Scientist: How does a nanobody grip a mostly helical surface where hydrophobic side chains lie among amides and charges? The target is the transcription antitermination protein NusB from Candidatus Marinimicrobia.

Target: MKSDRRKSRELALQTIYAYNMQVEGEELQKVSINEIKKNLIFGLNVKKSVAEYAEKLVDLTFADRNKINKKISKTSDNWDIDRISHVDKALLQIATAEMLNCPDVPIKVIINEALELARSFSSDESIPFINGILDGINKKWGKKARRIGELSDK

Starting nanobody: EVQLVESGGGLVQAGGSLRLSCAASGFTVSTYAMYWYRQAPGKEREWVAAINSGGNIKYADSVKGRFTISRDNSKNTVYLQMNSLKPEDTAVYYCNVFLVYSILQMSFYWGQGTQVTVSS

Predicted structure:
Amino acid sequence: MKSDRRKSRELALQTIYAYNMQVEGEELQKVSINEIKKNLIFGLNVKKSVAEYAEKLVDLTFADRNKINKKISKTSDNWDIDRISHVDKALLQIATAEMLNCPDVPIKVIINEALELARSFSSDESIPFINGILDGINKKWGKKARRIGELSDK
Amino acid sequence: EVQLVESGGGLVQAGGSLRLSCAASGFTVSTYAMYWYRQAPGKEREWVAAINSGGNIKYADSVKGRFTISRDNSKNTVYLQMNSLKPEDTAVYYCNVFLVYSILQMSFYWGQGTQVTVSS
Repeated sequence: MKSDRRKSRELALQTIYAYNMQVEGEELQKVSINEIKKNLIFGLNVKKSVAEYAEKLVDLTFADRNKINKKISKTSDNWDIDRISHVDKALLQIATAEMLNCPDVPIKVIINEALELARSFSSDESIPFINGILDGINKKWGKKARRIGELSDK
Repeated sequence: EVQLVESGGGLVQAGGSLRLSCAASGFTVSTYAMYWYRQAPGKEREWVAAINSGGNIKYADSVKGRFTISRDNSKNTVYLQMNSLKPEDTAVYYCNVFLVYSILQMSFYWGQGTQVTVSS
């Protein structure tokens, strides 16, 4: 049975993935990240506790998306982030946002949850890639950001 | 292939009523959440009303009590009954479905829209 936090991360994955697919697609009438988020919560009858944490993750991921993408690219030897699969990109984006902005969630939990989602929705080759990138982001930025986040410093 | 066709728009005086229709093909309206949006000139598109597969309904605060969303599964059609119309309701109204098959298999579909103009 999946925990509510696992379900929240899945919904966040679904939301960010849908947004990323739309941005790279040739959609005539695009929807905003907020429209995707709210449509999924309502359309899937998501219970309030799951929706609240999923919305937090989506909002944090979207607000800092450019900085998050730069960190992912830098940690993967400056490979173009658009060449990473959309599933792996969304997983990396969400986990990075949680790592940098949610000091109350242990790093090991964030990484393990991303790997469990990768097992369900990505390929076996993605597991060591995602693990390596998230470990690298933690070493370069995670420790400092989490301490600074507790002290309210930009 | 998925298609949404809106109809029922027009010119109406303030205080009047209109019923918009969204005829769907390529999927069953009762299986997915269906949405009405509107976009006034120079403004961002805004959500208006929604009905999900479980029959739950939501409205934007600006239309609550005046608009009613419903569906007729036999006609595969969703409706928006708009009462007590105001000039600020003037917009192109769009029907939308977000077809969610799985976490990684989702598609947005929009109709071409129908114009609603409310004169004062």

Colleague: It starts with CDR3 against the target's Y17, L40 and F121, and CDR1 and CDR2 around the target's F42. Numbering is sequential along each chain, not by an antibody scheme. All structures and outcomes here are predicted rather than measured.

Scientist: Take G54V+L104V. The binder's G54 grazes the target's N45, and its L104 rests against the target's Y17, V87 and F121. What happens?

Colleague: The pair is predicted to be neutral, so the starting design remains the incumbent. V54 packs against N45, while V104 loses F121 but makes a backbone hydrogen bond to Y17. Gains and losses may cancel.

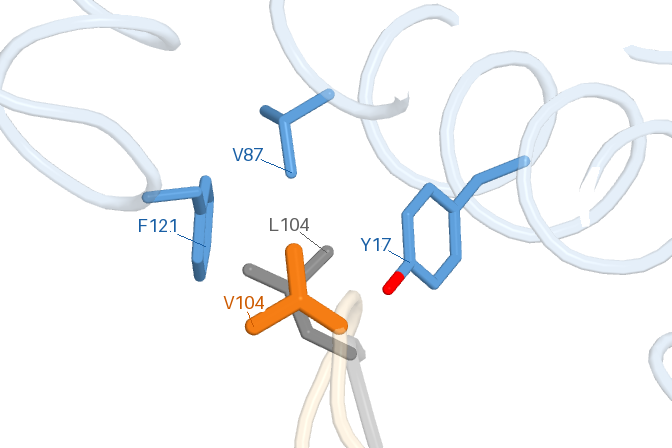
L104V, with the old side chain gray, the new one orange, and target Y17, V87 and F121 blue. These views use one predicted model apiece and draw its polar contacts as dashes; a bond that most other predictions lack is treated as absent in the text.

Scientist: And N52W+I103H? N52 hydrogen-bonds to the target's N45 and F42 backbone, and I103 sits among target E10, L13, Q14 and F121.

Colleague: That variant ranks far lower. It has no reliable modelled placement, so its contacts are unknown. Bulk at 52 or polarity at 103 could be responsible.

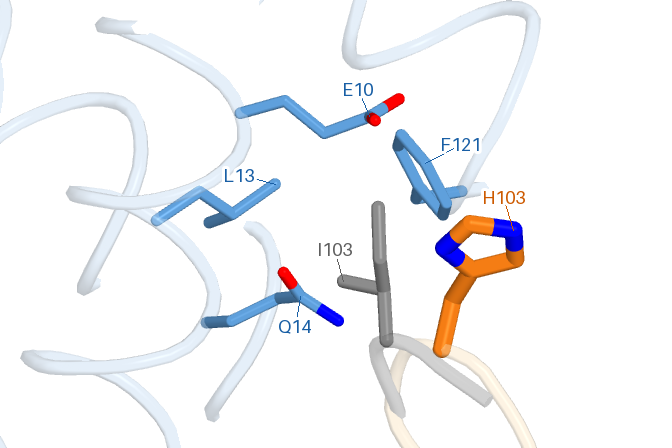
I103H beside target E10, L13, Q14 and F121.

Scientist: What about Y35G? This CDR1 tyrosine lies against target N39 and F42, hydrogen-bonding to the N39 backbone.

Colleague: It ranks about level and is not kept. Glycine makes no steady contact, but the binder's F108 now reaches N39, which may compensate.

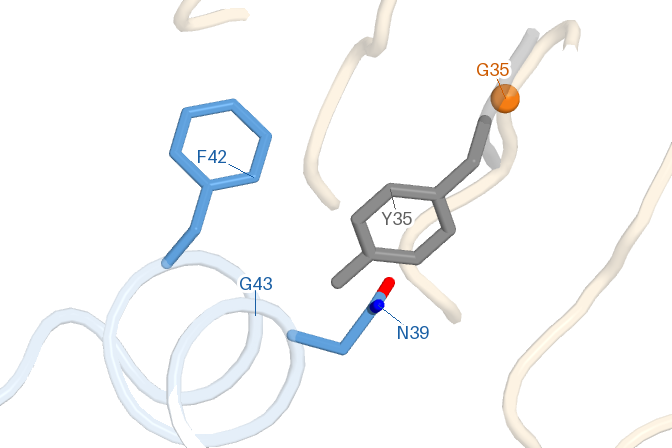
Y35G beside target N39, F42 and G43.

Scientist: How does I103F fare, in that patch of target E10, L13, Q14 and F121?

Colleague: It is predicted to be beneficial and becomes the incumbent. F103 keeps those neighbors and adds a backbone hydrogen bond to Q14, although the binder's L104 loses F121. The gain may reflect how the loop settles against the helix.

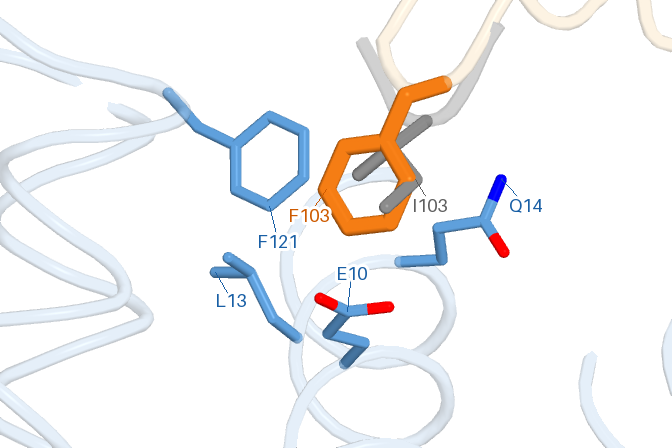
I103F amid target E10, L13, Q14 and F121.

Scientist: Consider N56R+K58E+S102G. N56 hydrogen-bonds to target N45, K58 leans on target F42, and S102 skims target Q14.

Colleague: This is a better predicted binder, and all three mutations carry forward. R56 trades the N45 bond for packing against F42. E58 keeps F42 and forms a salt bridge with target K38, while G102 still only skims Q14. Elsewhere, binder Y35 bonds to the target's G43 backbone and binder W110 meets target E35, though N52 loses its bond to F42. Replacing a positive charge near K38 with a negative one plausibly helps, but no mutation is isolated.

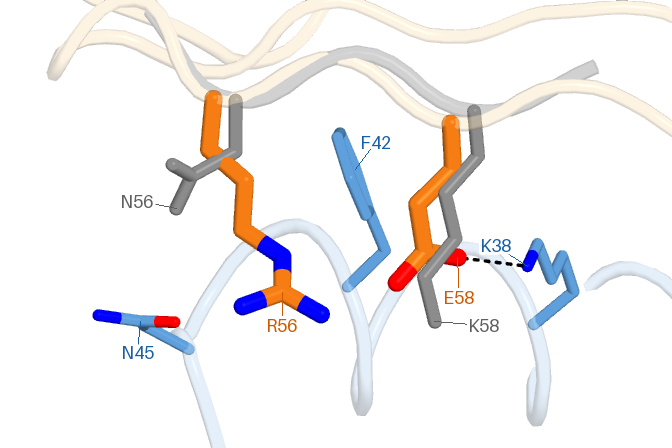
N56R+K58E near target K38, F42 and N45.

Scientist: And N52D+M106I? N52 now just packs against target F42, while M106 spans target Q14, A18 and L40.

Colleague: The variant ranks higher and takes over as incumbent. D52 stays on F42, and I106 keeps only L40. Binder R56 gains target N45 and binder F98 gains target V31, but the E58 salt bridge disappears. These contacts don't clearly explain the improvement.

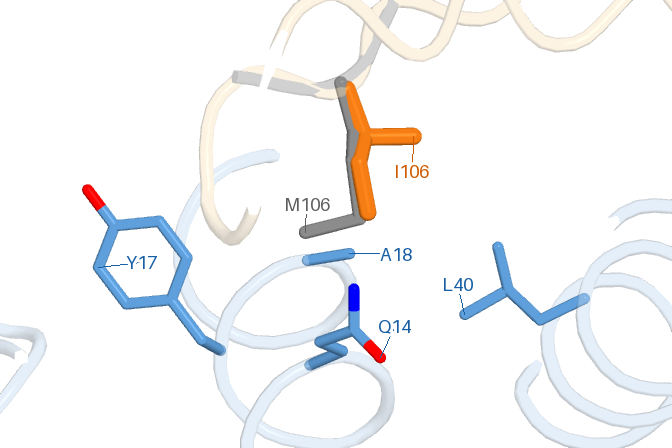
M106I with target Q14, Y17, A18 and L40.

Scientist: What does Y109F do? Y109 only brushes target Q29.

Colleague: It is predicted to be neutral, and the incumbent stands. F109 is just as peripheral, so the hydroxyl probably contributes little.

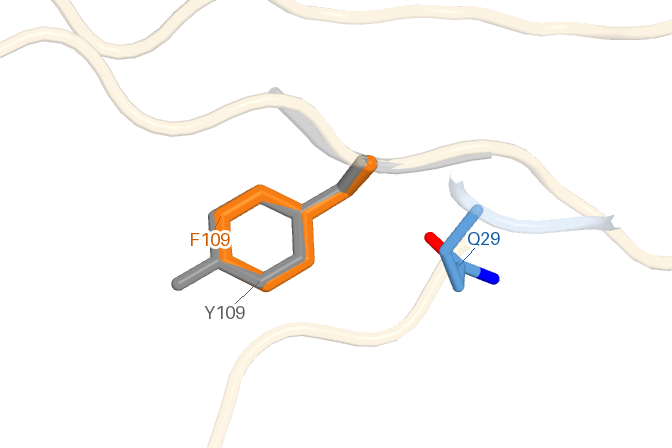
Y109F next to target Q29.

Scientist: How about D52N+F103Y? D52 contacts target F42, and F103 occupies its patch with the backbone bond to target Q14.

Colleague: Together they are predicted to destabilize the complex. N52 hydrogen-bonds to target N45, which binder R56 no longer touches. Y103 keeps the phenylalanine's contacts and adds a bond to the target's E10 backbone. Burying a hydroxyl may cost more than that bond repays, or the lost charge at 52 may matter.

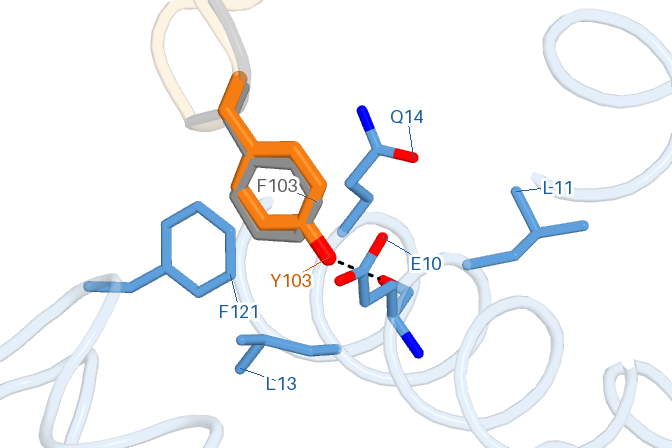
F103Y among target E10, L11, L13, Q14 and F121.

Scientist: And D52E+F103L+L104I? That changes the same two sites plus L104, which lies on target Y17 and V87.

Colleague: It is a poorer predicted binder. E52 still meets F42, but L103 retains only F121 and loses the Q14 bond, and I104 loses V87. A looser fit at the CDR3 tip is a likely cause.

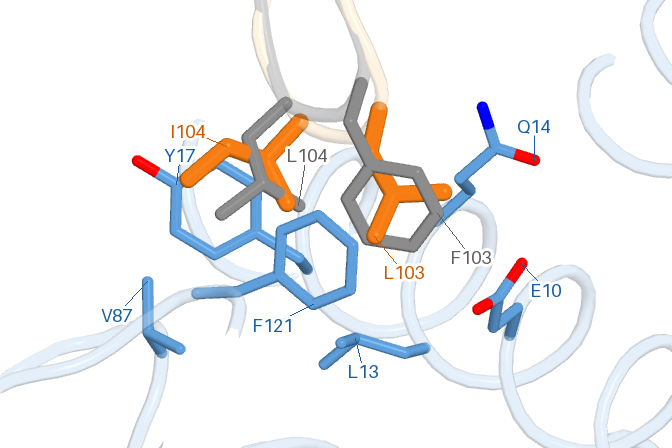
F103L+L104I with target E10, L13, Q14, Y17, V87 and F121.

Scientist: What of F98W+F108T? F98 covers target V31, I36 and N39, and F108 covers target A18, Q22 and V31.

Colleague: The variant ranks lower. W98 adds target L40, but T108 hardly reaches V31, and the binder's framework W110 loses its hydrogen bonds to target Q29 and K30 and its contact with E35. The ring at 108 may support that whole edge.

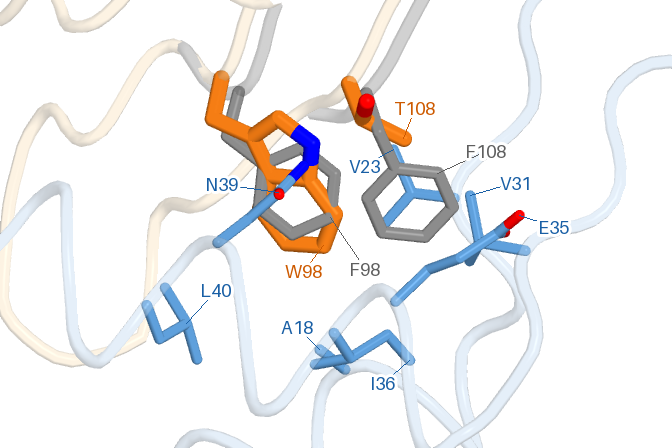
F98W+F108T with target A18, V23, V31, E35, I36, N39 and L40.

Scientist: And Y35W+F108L? Y35 bonds to the target's N39 and G43 backbones and touches F42, while F108 sits as before.

Colleague: This pair is predicted to be deleterious. W35 hydrogen-bonds to N39 but not G43, L108 keeps only V31, and W110 again loses both bonds. Since even glycine is tolerated at 35 in the starting design, I suspect 108, though tryptophan's bulk could contribute.

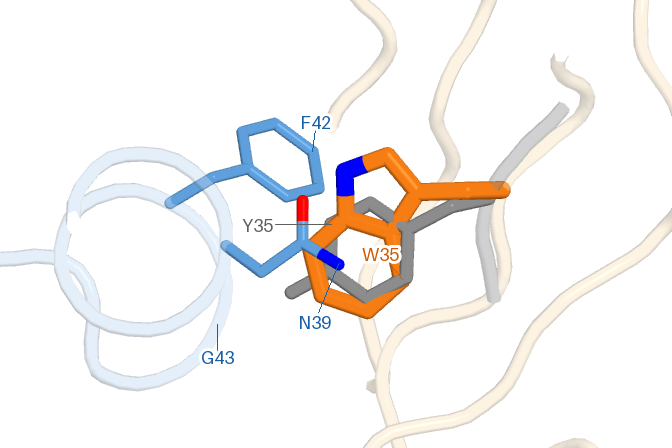
Y35W against target N39, F42 and G43.

Scientist: What happens with F103P, replacing the ring that contacts target E10, L13, Q14 and F121?

Colleague: It ranks about the same, so F103 stays. Proline packs only against F121 but preserves the backbone bond to Q14, and binder L104 picks up Q14 and F121. Loop geometry and a neighbor's help may substitute for side-chain size.

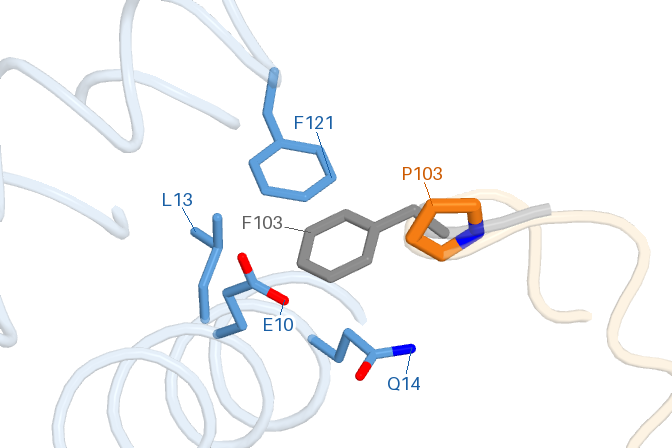
F103P beside target E10, L13, Q14 and F121.

Scientist: Take E58Y+L104I+I106G. On the target, E58 touches F42, L104 touches Y17 and V87, and I106 touches L40.

Colleague: It is a far poorer predicted binder, with no trustworthy docked arrangement. Removing the side chain at 106 while branching 104 differently might unsettle CDR3, but Y58 could also be responsible.

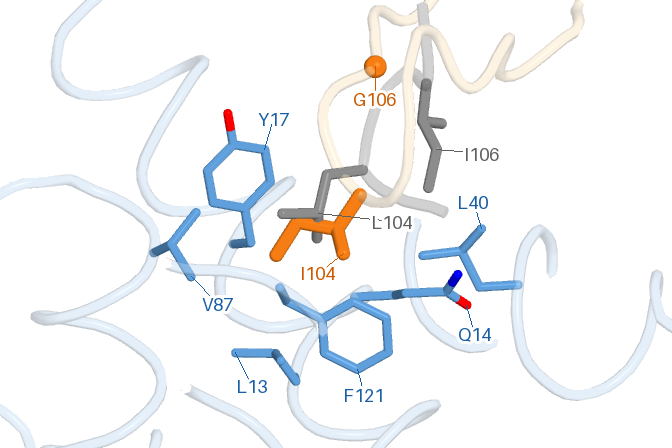
L104I+I106G with target L13, Q14, Y17, L40, V87 and F121.

Scientist: And F98L+I106T? F98 lies over target V31, I36 and N39, and I106 against target L40.

Colleague: The predicted effect is neutral, leaving the incumbent in place. L98 contacts N39 and L40, while T106 merely grazes target A18. Binder W110 loses its K30 bond, but E58 regains its salt bridge. Leucine taking over L40 may offset the loss at 106.

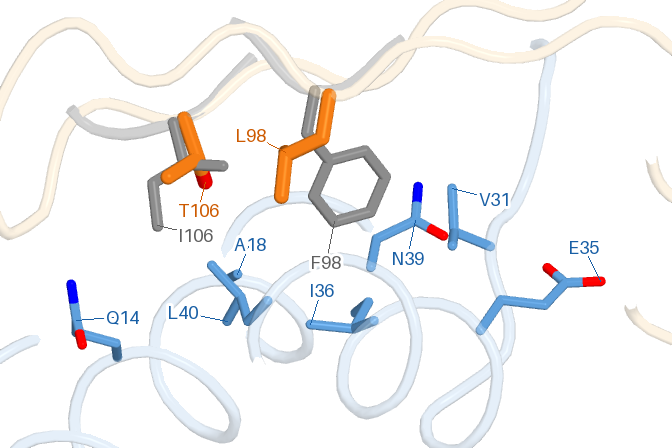
F98L+I106T with target Q14, A18, V31, E35, I36, N39 and L40.

Scientist: How does I57P+V100I compare? I57 has slight contact with target F42, and V100 with target L40 and L44.

Colleague: It ranks alongside the incumbent and is not adopted. P57 has no stable contact, and I100 packs against L44. The E58 salt bridge returns, but binder R56 loses N45 and its bond to the F42 backbone, perhaps an even trade.

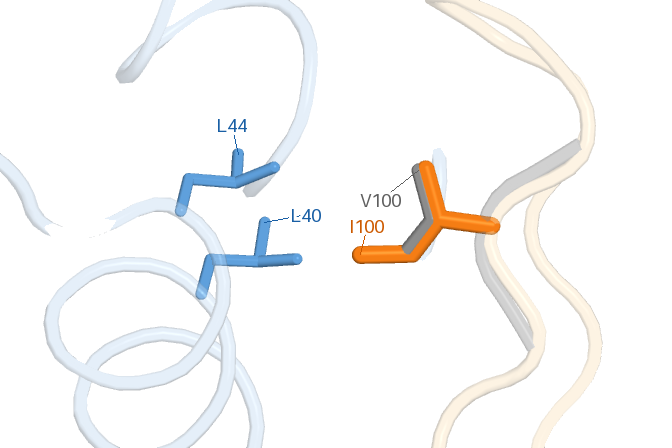
V100I near target L40 and L44.

Scientist: Which design is best overall?

Colleague: The one carrying N52D+N56R+K58E+S102G+I103F+M106I, a far better predicted binder than the start.

Its sequence: EVQLVESGGGLVQAGGSLRLSCAASGFTVSTYAMYWYRQAPGKEREWVAAIDSGGRIEYADSVKGRFTISRDNSKNTVYLQMNSLKPEDTAVYYCNVFLVYGFLQISFYWGQGTQVTVSS

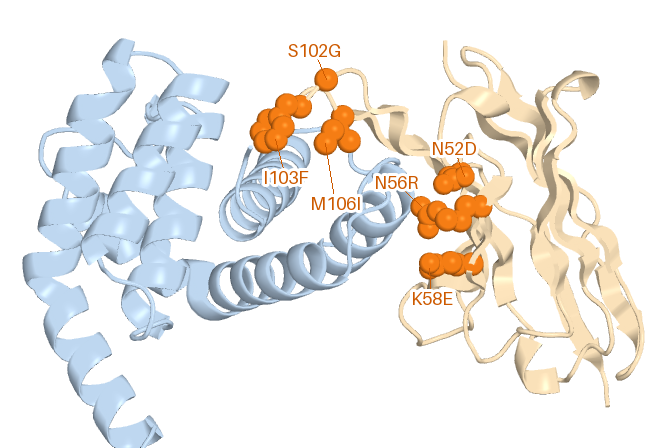
The final complex, with the target pale blue, the binder pale orange and the side chains changed from the start as orange spheres.

Scientist: So what does this target want?

Colleague: The predictions favor a hydrophobic CDR3 tip, with phenylalanine at 103, or proline preserving the backbone bond to target Q14, and leucine at 104 against target Y17 and V87. They favor F108 over target A18, Q22 and V31, with W110 bonding alongside. Around target F42 they favor binder D52, R56 and E58, and on target L40 they favor I106, though these arrive in combinations. Binder positions 35, 98, 100 and 109 tolerate some change.

They disfavor variants that shrink 108, put histidine, tyrosine or leucine at 103, or carry isoleucine at 104, tryptophan at 52 or glycine at 106. Each of those comes with other mutations, so individual blame remains an inference.